# A helical minibinder against D-ribose pyranase

The target was D-ribose pyranase from Gammaproteobacteria, an enzyme that interconverts the six- and five-membered ring forms of ribose.

Target sequence: MKKSTLLNSELSYLVATLGHTDEITICDAGLPIPDEVTRIDLALTHGVPSFLETVRVILSESQIESVIVAQEFAQVSPVLHEALYRELKAEEQLCGKPIAIQYISHEAFKQRTLQSRAVVRTGECTPYANVIFQAGVVF

The starting design was an 85-residue minibinder: GSPYTEEEVEELIRIAEENREEDDPERIIRRLERLLPGVSPDMRIMLEVMIQHAKLGLEPFREMADDVIRHLRRELEELRREAAQ

Predicted complex (target, then binder):
């Protein structure tokens, strides 16, 4: 059995194979996922797994240097946006490196997901609860 | 659990309420930025999110403030309930 927090095999493979600047998307239950992009569908039911739980597990196994969120995330869902911001700041303190946060329109966000290695779908029902992680290096 | 103390939640509600009536995003940003040196690390996170919202300017600040106040009031009730045990 794996000793670490991340047990999911598809996510474990994804994280283990990330190169510098590769992108992954973690999304709410409603985000359209293009057929061209690998879908890792974790959603069991409404709210399960949550967006933040999924973010925390992926951060525990990957070095992230920057993230992209929709401007609408901050505007419409400020409580969950604050919670994500808090997780990213905690990660900065842990790894000693900044994590840049970029805000783009939701329409631009959807187009950017085409560049992701995978889109990880959660059960999250909060509007615009999506983030693109851009992989860093530990060295 | 809440990252804030009861007193911190009360102060964040007050800050959000004071700024919800302000229509000028730049005044909101300046007021919040002046508070940053004097607040705890946990409070700083919420203030930075409020500043980012004001900088984006897509919706009036009061819309976000009302959502945040509603959430913080629920947190305050939970903190008070736990303290009463």
């Amino acid at each position: 059995m794996k000793k670490s927090t991340l047990l999911n095999s598809e996510l474990s493979y994804l994280v283990a194979t990330l190169g510098h600047t590769d992108e992954i998307t973690i999304c709410d239950a409603g985000l359209p996922i293009p057929d061209e992009v690998t879908r890792i569908d974790l959603a069991l039911t409404h709210g399960v797994p949550s967006f933040l739980e999924t973010v925390r597990v992926i951060l525990s196994e990957s070095q992230i240097e920057s993230v992209i969120v929709a401007q609408e995330f901050a505007q419409v869902s400020p409580v969950l946006h604050e919670a994500l911001y808090r997780e990213l700041k905690a990660e900065e303190q842990l790894c000693g490196k900044p994590i840049a946060i970029q805000y783009i329109s939701h329409e631009a966000f959807k187009q950017r997901t085409l560049q992701s290695r995978a889109v990880v779908r959660t059960g999250e029902c909060t509007p615009y609860a999506n983030v693109i992680f851009q992989a860093g290096v530990v060295f | 659990g809440s990252p804030y103390t009861e007193e911190e939640v009360e102060e964040l509600i007050r800050i959000a309420e004071e700024n919800r009536e302000e229509d000028d995003p730049e005044r909101i940003i300046r007021r919040l930025e002046r508070l940053l040196p004097g607040v705890s690390p946990d409070m700083r996170i919420m203030l930075e999110v409020m500043i980012q919202h004001a900088k984006l300017g897509l919706e009036p600040f009061r819309e976000m403030a009302d959502d945040v106040i509603r959430h913080l009031r629920r947190e305050l009730e939970e903190l008070r309930r736990e303290a009463a045990q």

The site was a largely helical surface of the target, running from Gln71 to Arg86 and flanked by Tyr103 on a strand. It mixed nonpolar groups, such as Pro78 and Val79, with polar and charged ones, such as Gln75 and Glu82. The binder met it mainly with helices 3 and 4.

All structures and outcomes described here were computed, not measured. Each variant was built from, and compared with, the current lead, which at first was the starting design.

## 1. Val68Glu

Binder Val68, on helix 4, rested against the target's Pro78. With glutamate in its place, predicted binding was greatly reduced, and the model could not place the binder reliably. A carboxylate is probably costly beside a nonpolar proline ring, where it would lose water without gaining a partner. The swap was dropped.

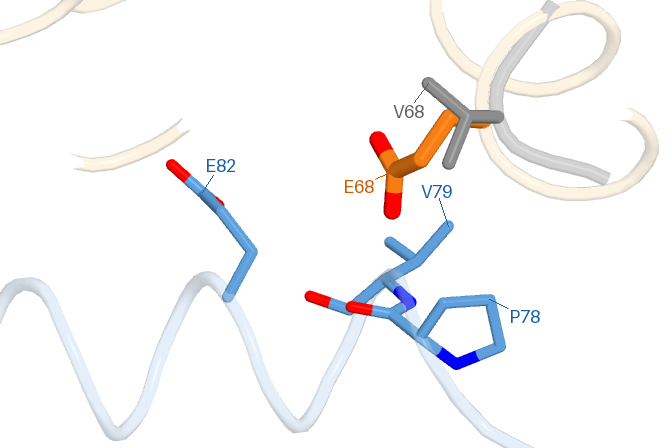
Val68Glu, laid onto the earlier pose near Pro78, Val79 and Glu82, with the old side chain gray, the new one orange and target residues blue. Dashes in these pictures mark polar contacts in a single prediction; the text follows the consensus of the predictions, so the two can differ.

## 2. Met64Leu

Met64, one turn earlier on the binder's helix 4, also touched target Pro78. The modelled interface deteriorated when it became leucine. Leu64 still reached the proline, but binder Val68 no longer did. The shorter, branched side chain may have fitted this arrangement less well than flexible methionine, and the starting design remained the lead.

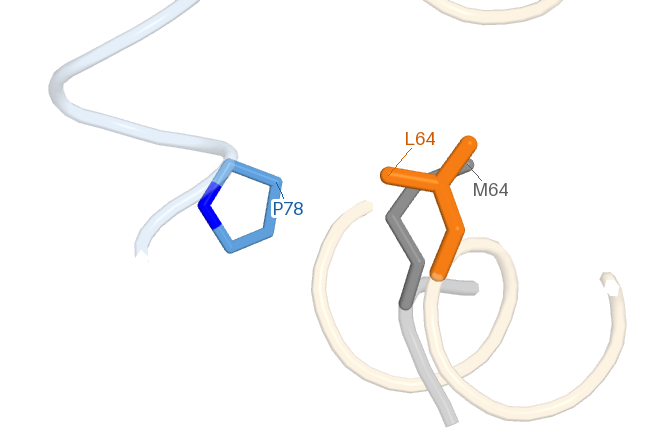
Met64Leu beside target Pro78.

## 3. Asp42Asn/Val49Ile/Glu63Lys

On helix 3, binder Asp42 made a salt bridge and a backbone hydrogen bond with target Arg86, while Val49 lay against His81, Glu82 and Tyr85. Glu63, on helix 4, had no lasting contact. By the model, the triple variant was far less likely to bind, and it was set aside. No dependable pose emerged. Asparagine cannot form the salt bridge, which offered one explanation, but the three effects could not be separated.

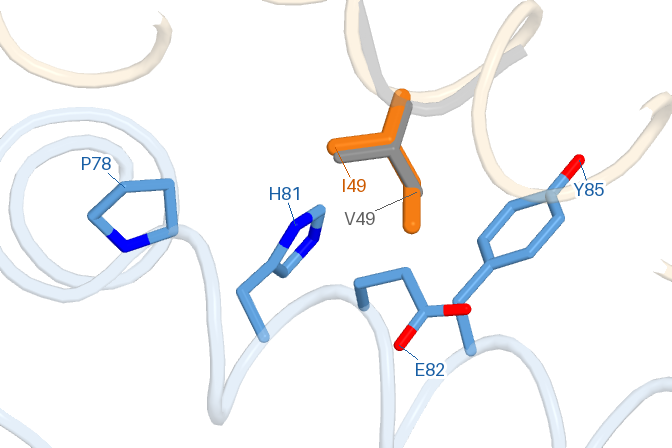
Val49Ile, laid onto the earlier pose among target Pro78, His81, Glu82 and Tyr85.

## 4. His53Phe/Met64Leu/Asp67Ala

Binder His53, on helix 3, was hydrogen-bonded to target Gln75, and Met64 and Asp67 both touched Pro78. Predicted binding improved, and this variant became the current lead.

The binder shifted on the target. Phe53 settled among Gln71, Ala74, Gln75 and Tyr103, Leu64 met Ala74, and Ala67 met Gln75. Binder Glu48 gained a salt bridge to Lys89, and both Glu63 and the backbone of Pro60 formed hydrogen bonds with Gln75. In exchange, binder Tyr4 and Asp42 lost hydrogen bonds to Arg86, and Ile45 left Glu82.

A more nonpolar face plausibly suited this patch, although no single swap could be credited. Met64Leu, unfavorable alone, had been accommodated in a different setting.

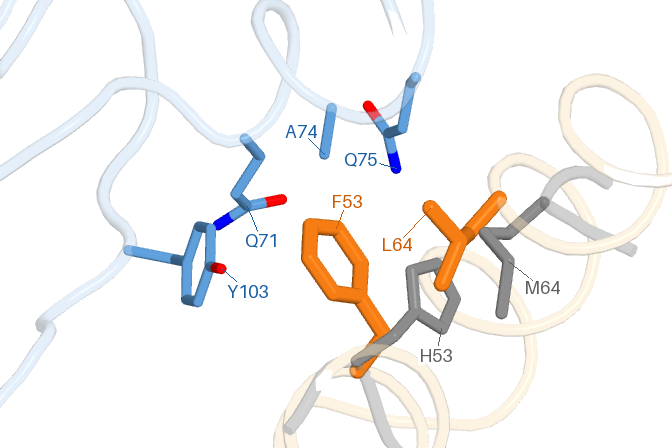
His53Phe and Met64Leu near target Gln71, Ala74, Gln75 and Tyr103, with the old binder laid onto the new pose.

## 5. Ala67Glu

The methyl group of binder Ala67 now sat against target Gln75. A swap to glutamate was expected to reduce affinity sharply and was not kept. Glu67 still touched Gln75 but formed no hydrogen bond, suggesting that a long, charged side chain had been pressed into a close approach without compensation.

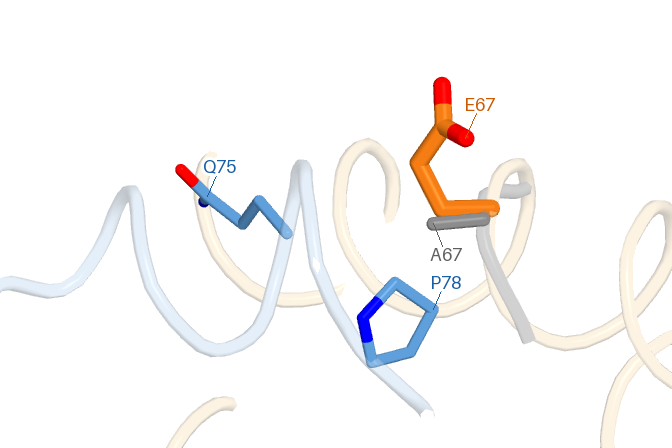
Ala67Glu beside target Gln75 and Pro78.

## 6. Leu64Gln

Binder Leu64 covered target Ala74. With glutamine there, the modelled interface deteriorated markedly, so leucine stayed. The contact itself persisted, but an alanine methyl offers an amide no hydrogen bond. In this pose the position appeared to need a nonpolar side chain.

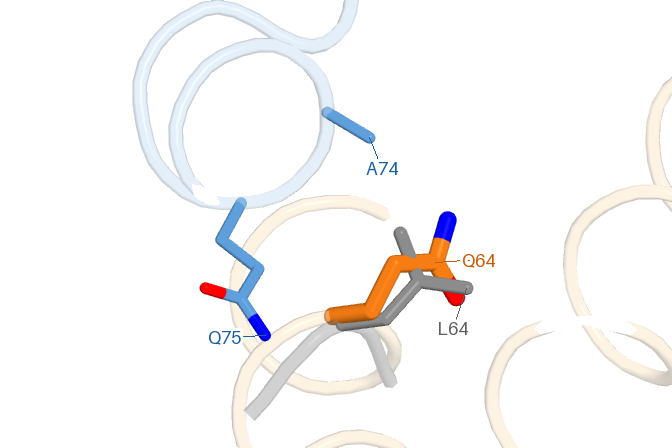
Leu64Gln beside target Ala74 and Gln75.

## 7. Glu63Lys

In the current lead, binder Glu63 leaned on target Gln75 and was hydrogen-bonded to it. Reversing its charge improved predicted binding, and the lysine was carried forward. Lys63 kept the contact but not the hydrogen bond, so the contacts alone did not explain the gain. A positive charge may have been a better electrostatic match. The same swap had been part of variant 3, in the earlier pose and alongside other changes.

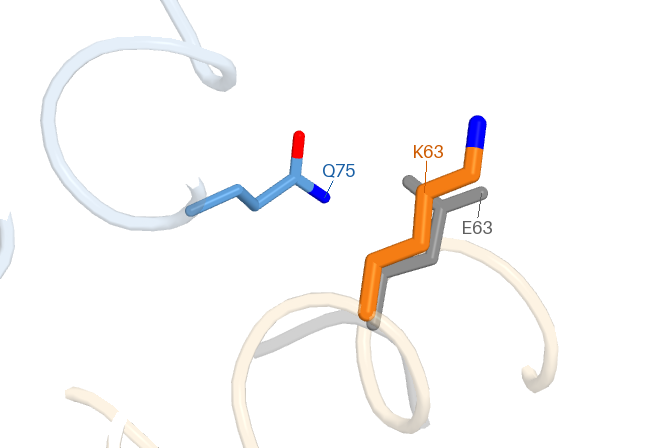
Glu63Lys beside target Gln75.

## 8. Phe53Trp

The ring of binder Phe53 was surrounded by target Gln71, Ala74, Gln75 and Tyr103. The tryptophan variant was much less likely to bind, by the model, and was discarded.

Trp53 touched the same residues, but contacts changed along helix 3. Binder Glu48 lost its hydrogen bond to Tyr85, Gln52 left Tyr103, Leu56 moved from Gln71 to Tyr103, and Ile45 reached Lys89. The larger indole probably nudged the helix out of its best seating.

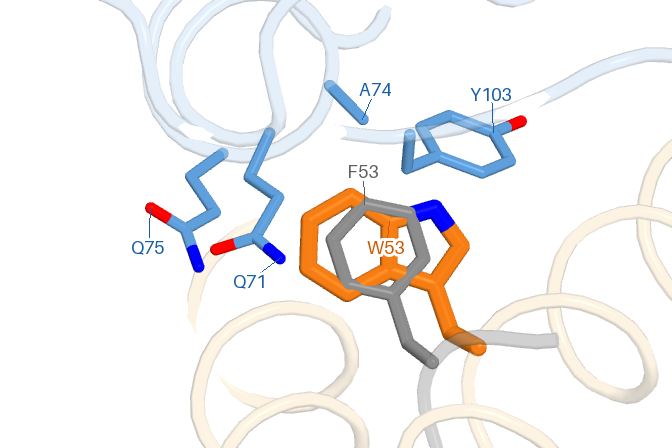
Phe53Trp among target Gln71, Ala74, Gln75 and Tyr103.

## 9. Glu17Arg

Binder Glu17, on helix 1, had no persistent contact with the target. Predicted binding was essentially unchanged by arginine, which made no such contact either. Charge this far from the site seemed to matter little, and the lead stood.

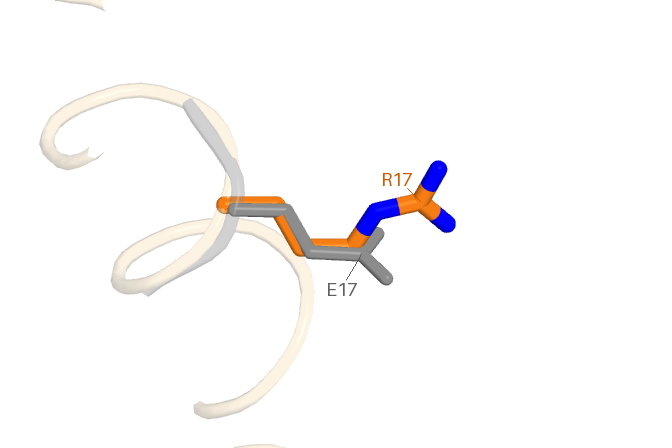
Glu17Arg, with no target residue close enough to be drawn.

## 10. Val49Ala

Binder Val49 lay against the rings of target His81 and Tyr85. Trimming it to alanine was expected to reduce affinity, and valine was retained. Ala49 only grazed His81, Tyr85 and Tyr103, although binder Ile45 gained a contact with Lys89. Removing two methyl groups probably left the middle of the interface underfilled.

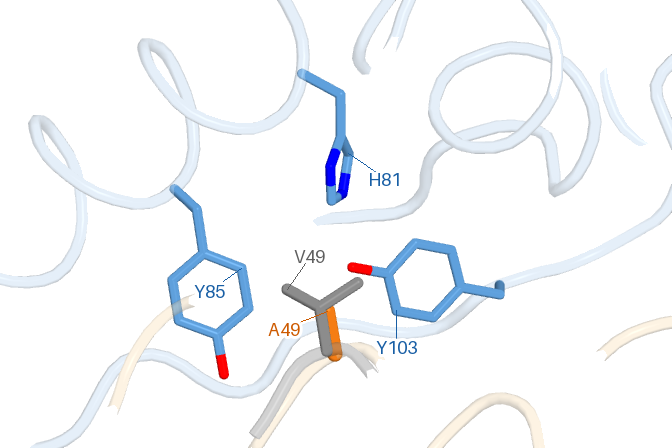
Val49Ala near target His81, Tyr85 and Tyr103.

## 11. Val68Glu

Since the shift in pose, binder Val68 had made no regular contact with the target. This time glutamate left predicted binding about the same, and the lead was unaltered. Glu68 came near the like-charged target Glu82 without evident cost. The contrast with variant 1 suggested that the charge was tolerated once this position no longer bore on Pro78.

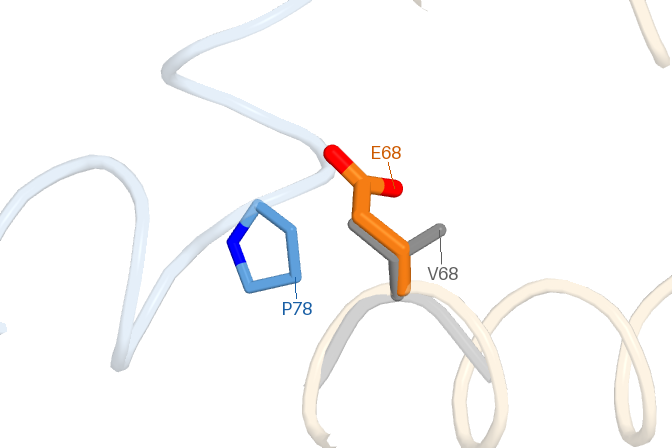
Val68Glu near target Pro78.

## 12. Ala67Ser

Binder Ala67, in contact with target Gln75, was replaced by serine. The modelled interface was neither better nor worse, and alanine stayed. Ser67 kept the contact and added a hydrogen bond to the backbone of Gln75, which binder Leu64 now also touched. Unlike glutamate, a small neutral residue seemed to fit, with the new bond perhaps only repaying the water that the hydroxyl gave up.

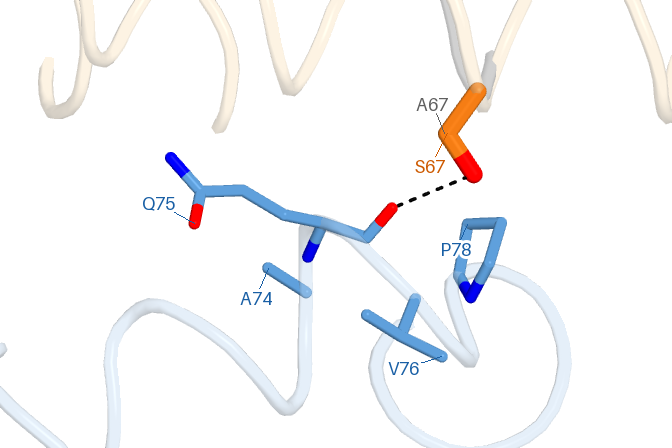
Ala67Ser beside target Ala74, Gln75, Val76 and Pro78.

## 13. Ile45Tyr

Ile45, on the binder's helix 3, rested on target Tyr85 and Arg86. Tyrosine made little difference to predicted binding and was not adopted. Tyr45 kept those contacts and extended to Lys89, and binder Tyr4 regained its hydrogen bond to Arg86. However, the salt bridge from binder Glu48 to Lys89 was lost, so gains and losses may have cancelled.

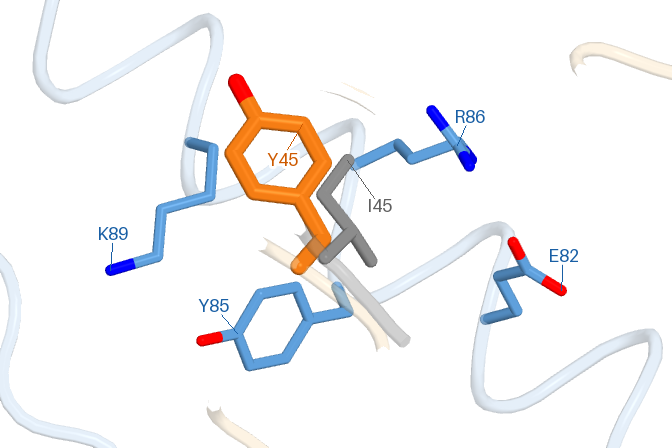
Ile45Tyr near target Glu82, Tyr85, Arg86 and Lys89.

## 14. Leu56Lys

Binder Leu56, late in helix 3, touched target Gln71. With lysine, the design was less likely to bind, by the model, and the swap was dropped. Lys56 contacted both Gln71 and Tyr103 and formed a hydrogen bond to the tyrosine's backbone. These additions apparently did not offset the cost of confining a flexible, charged side chain where leucine had been.

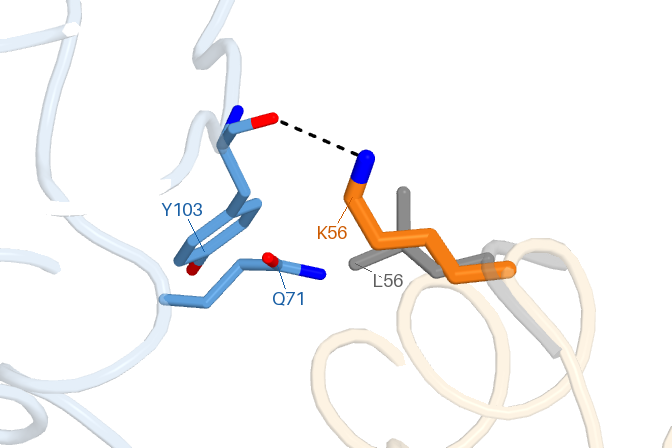
Leu56Lys beside target Gln71 and Tyr103.

## 15. Val49Ile

Binder Val49, against target His81 and Tyr85, was lengthened by one carbon. The change was expected to enhance affinity, and the variant became the current lead. Ile49 touched Glu82 as well as both rings, while binder Ile45 reached Lys89 and Leu56 reached Tyr103.

The order of alanine, valine and isoleucine suggested that fuller nonpolar packing was rewarded here. As with Glu63Lys, the poor prediction for variant 3 had said little about this swap on its own in the shifted pose.

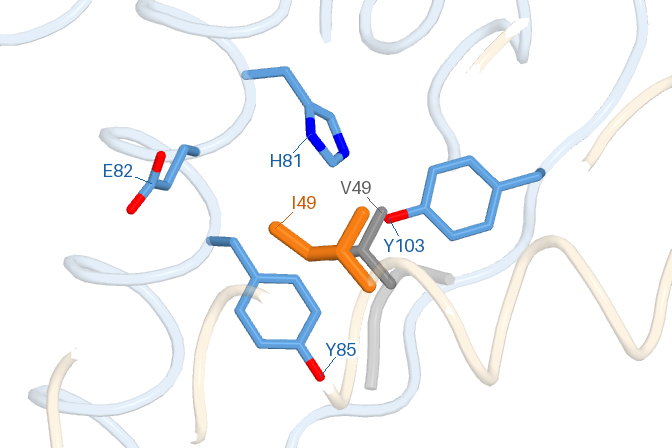
Val49Ile among target His81, Glu82, Tyr85 and Tyr103.

## 16. His71Asn

His71, on the binder's helix 4, touched target Val79. Predicted binding held level with asparagine, and the lead kept its histidine. Asn71 merely brushed Pro78 and Val79, implying that this peripheral contact contributed little.

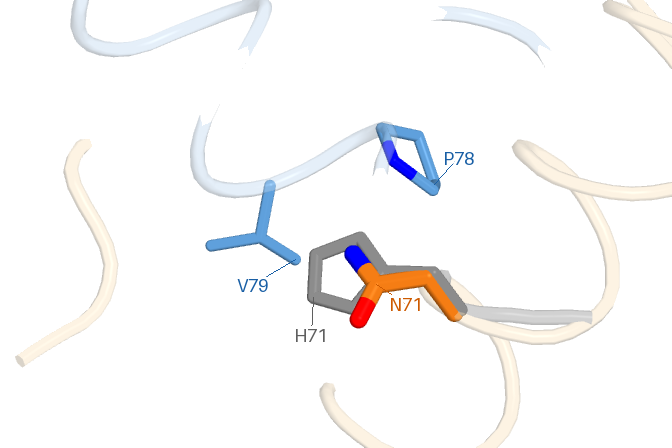
His71Asn near target Pro78 and Val79.

## 17. Ala16Leu

Binder Ala16 lay on helix 1, away from the target. The modelled interface was essentially unaffected by leucine, which was not carried forward. Leu16 also found no partner on the target, so its extra nonpolar surface presumably had nothing to add.

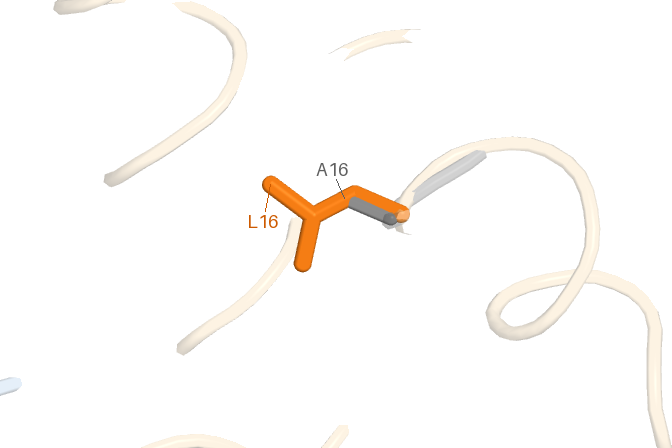
Ala16Leu, with no target residue near enough to be drawn.

## 18. Phe53Leu/Leu56Phe/Ala67Gln

Binder Phe53 touched target Gln71, Ala74, Gln75 and Tyr103, Leu56 touched Gln71 and Tyr103, and Ala67 touched Gln75 and Pro78. Together, the swaps greatly reduced predicted binding, and the lead was retained.

Leu53 lost Gln71, Phe56 kept the same partners as leucine, and Gln67 touched only Pro78. Binder Met46 reached Glu82, but the Pro60 backbone lost its hydrogen bond to Gln75. A poorer fit at position 53 and crowding at 67 were both plausible, though neither was isolated.

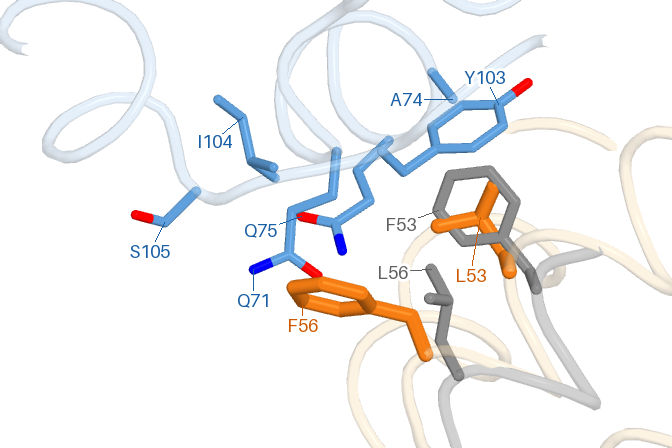
Phe53Leu and Leu56Phe near target Gln71, Ala74, Gln75 and Tyr103.

## The final design

The best design was variant 15, carrying Val49Ile/His53Phe/Glu63Lys/Met64Leu/Asp67Ala. Its predicted binding was greatly improved over the start, and the model was confident of its interface.

Final sequence: GSPYTEEEVEELIRIAEENREEDDPERIIRRLERLLPGVSPDMRIMLEIMIQFAKLGLEPFRKLADAVIRHLRRELEELRREAAQ

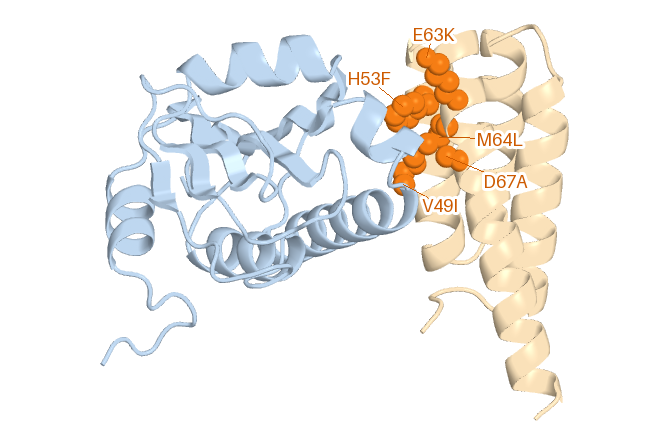
The final complex, with the target pale blue, the binder pale orange and the side chains that differ from the start as orange spheres.

## What the target wants from a binder

The predictions favored a closely fitted nonpolar core on binder helices 3 and 4. Position 49 did best with isoleucine against target His81, Glu82 and Tyr85, and position 53 with phenylalanine among Gln71, Ala74, Gln75 and Tyr103. Leucine suited position 56, beside Gln71 and Tyr103, and position 64, over Ala74 in the final pose. Position 67, against Gln75 and Pro78, favored a small neutral residue, either alanine or serine, and lysine was preferred to glutamate at 63.

Polar contacts framed this core: binder Asp42 with target Arg86, Glu48 with Tyr85 and Lys89, Tyr4 with Glu82, and the Pro60 backbone with Gln75. None of these was tested by a single swap of its binder residue. Positions 16, 17, 45 and 71 tolerated the changes tried, as did 68 once it had left Pro78.

The predictions disfavored underfilling position 49, overfilling 53, and placing long polar or charged side chains at 56, 64 or 67. Extra hydrogen bonds did not by themselves improve the modelled interface, and the value of a swap depended on the pose in which it was made.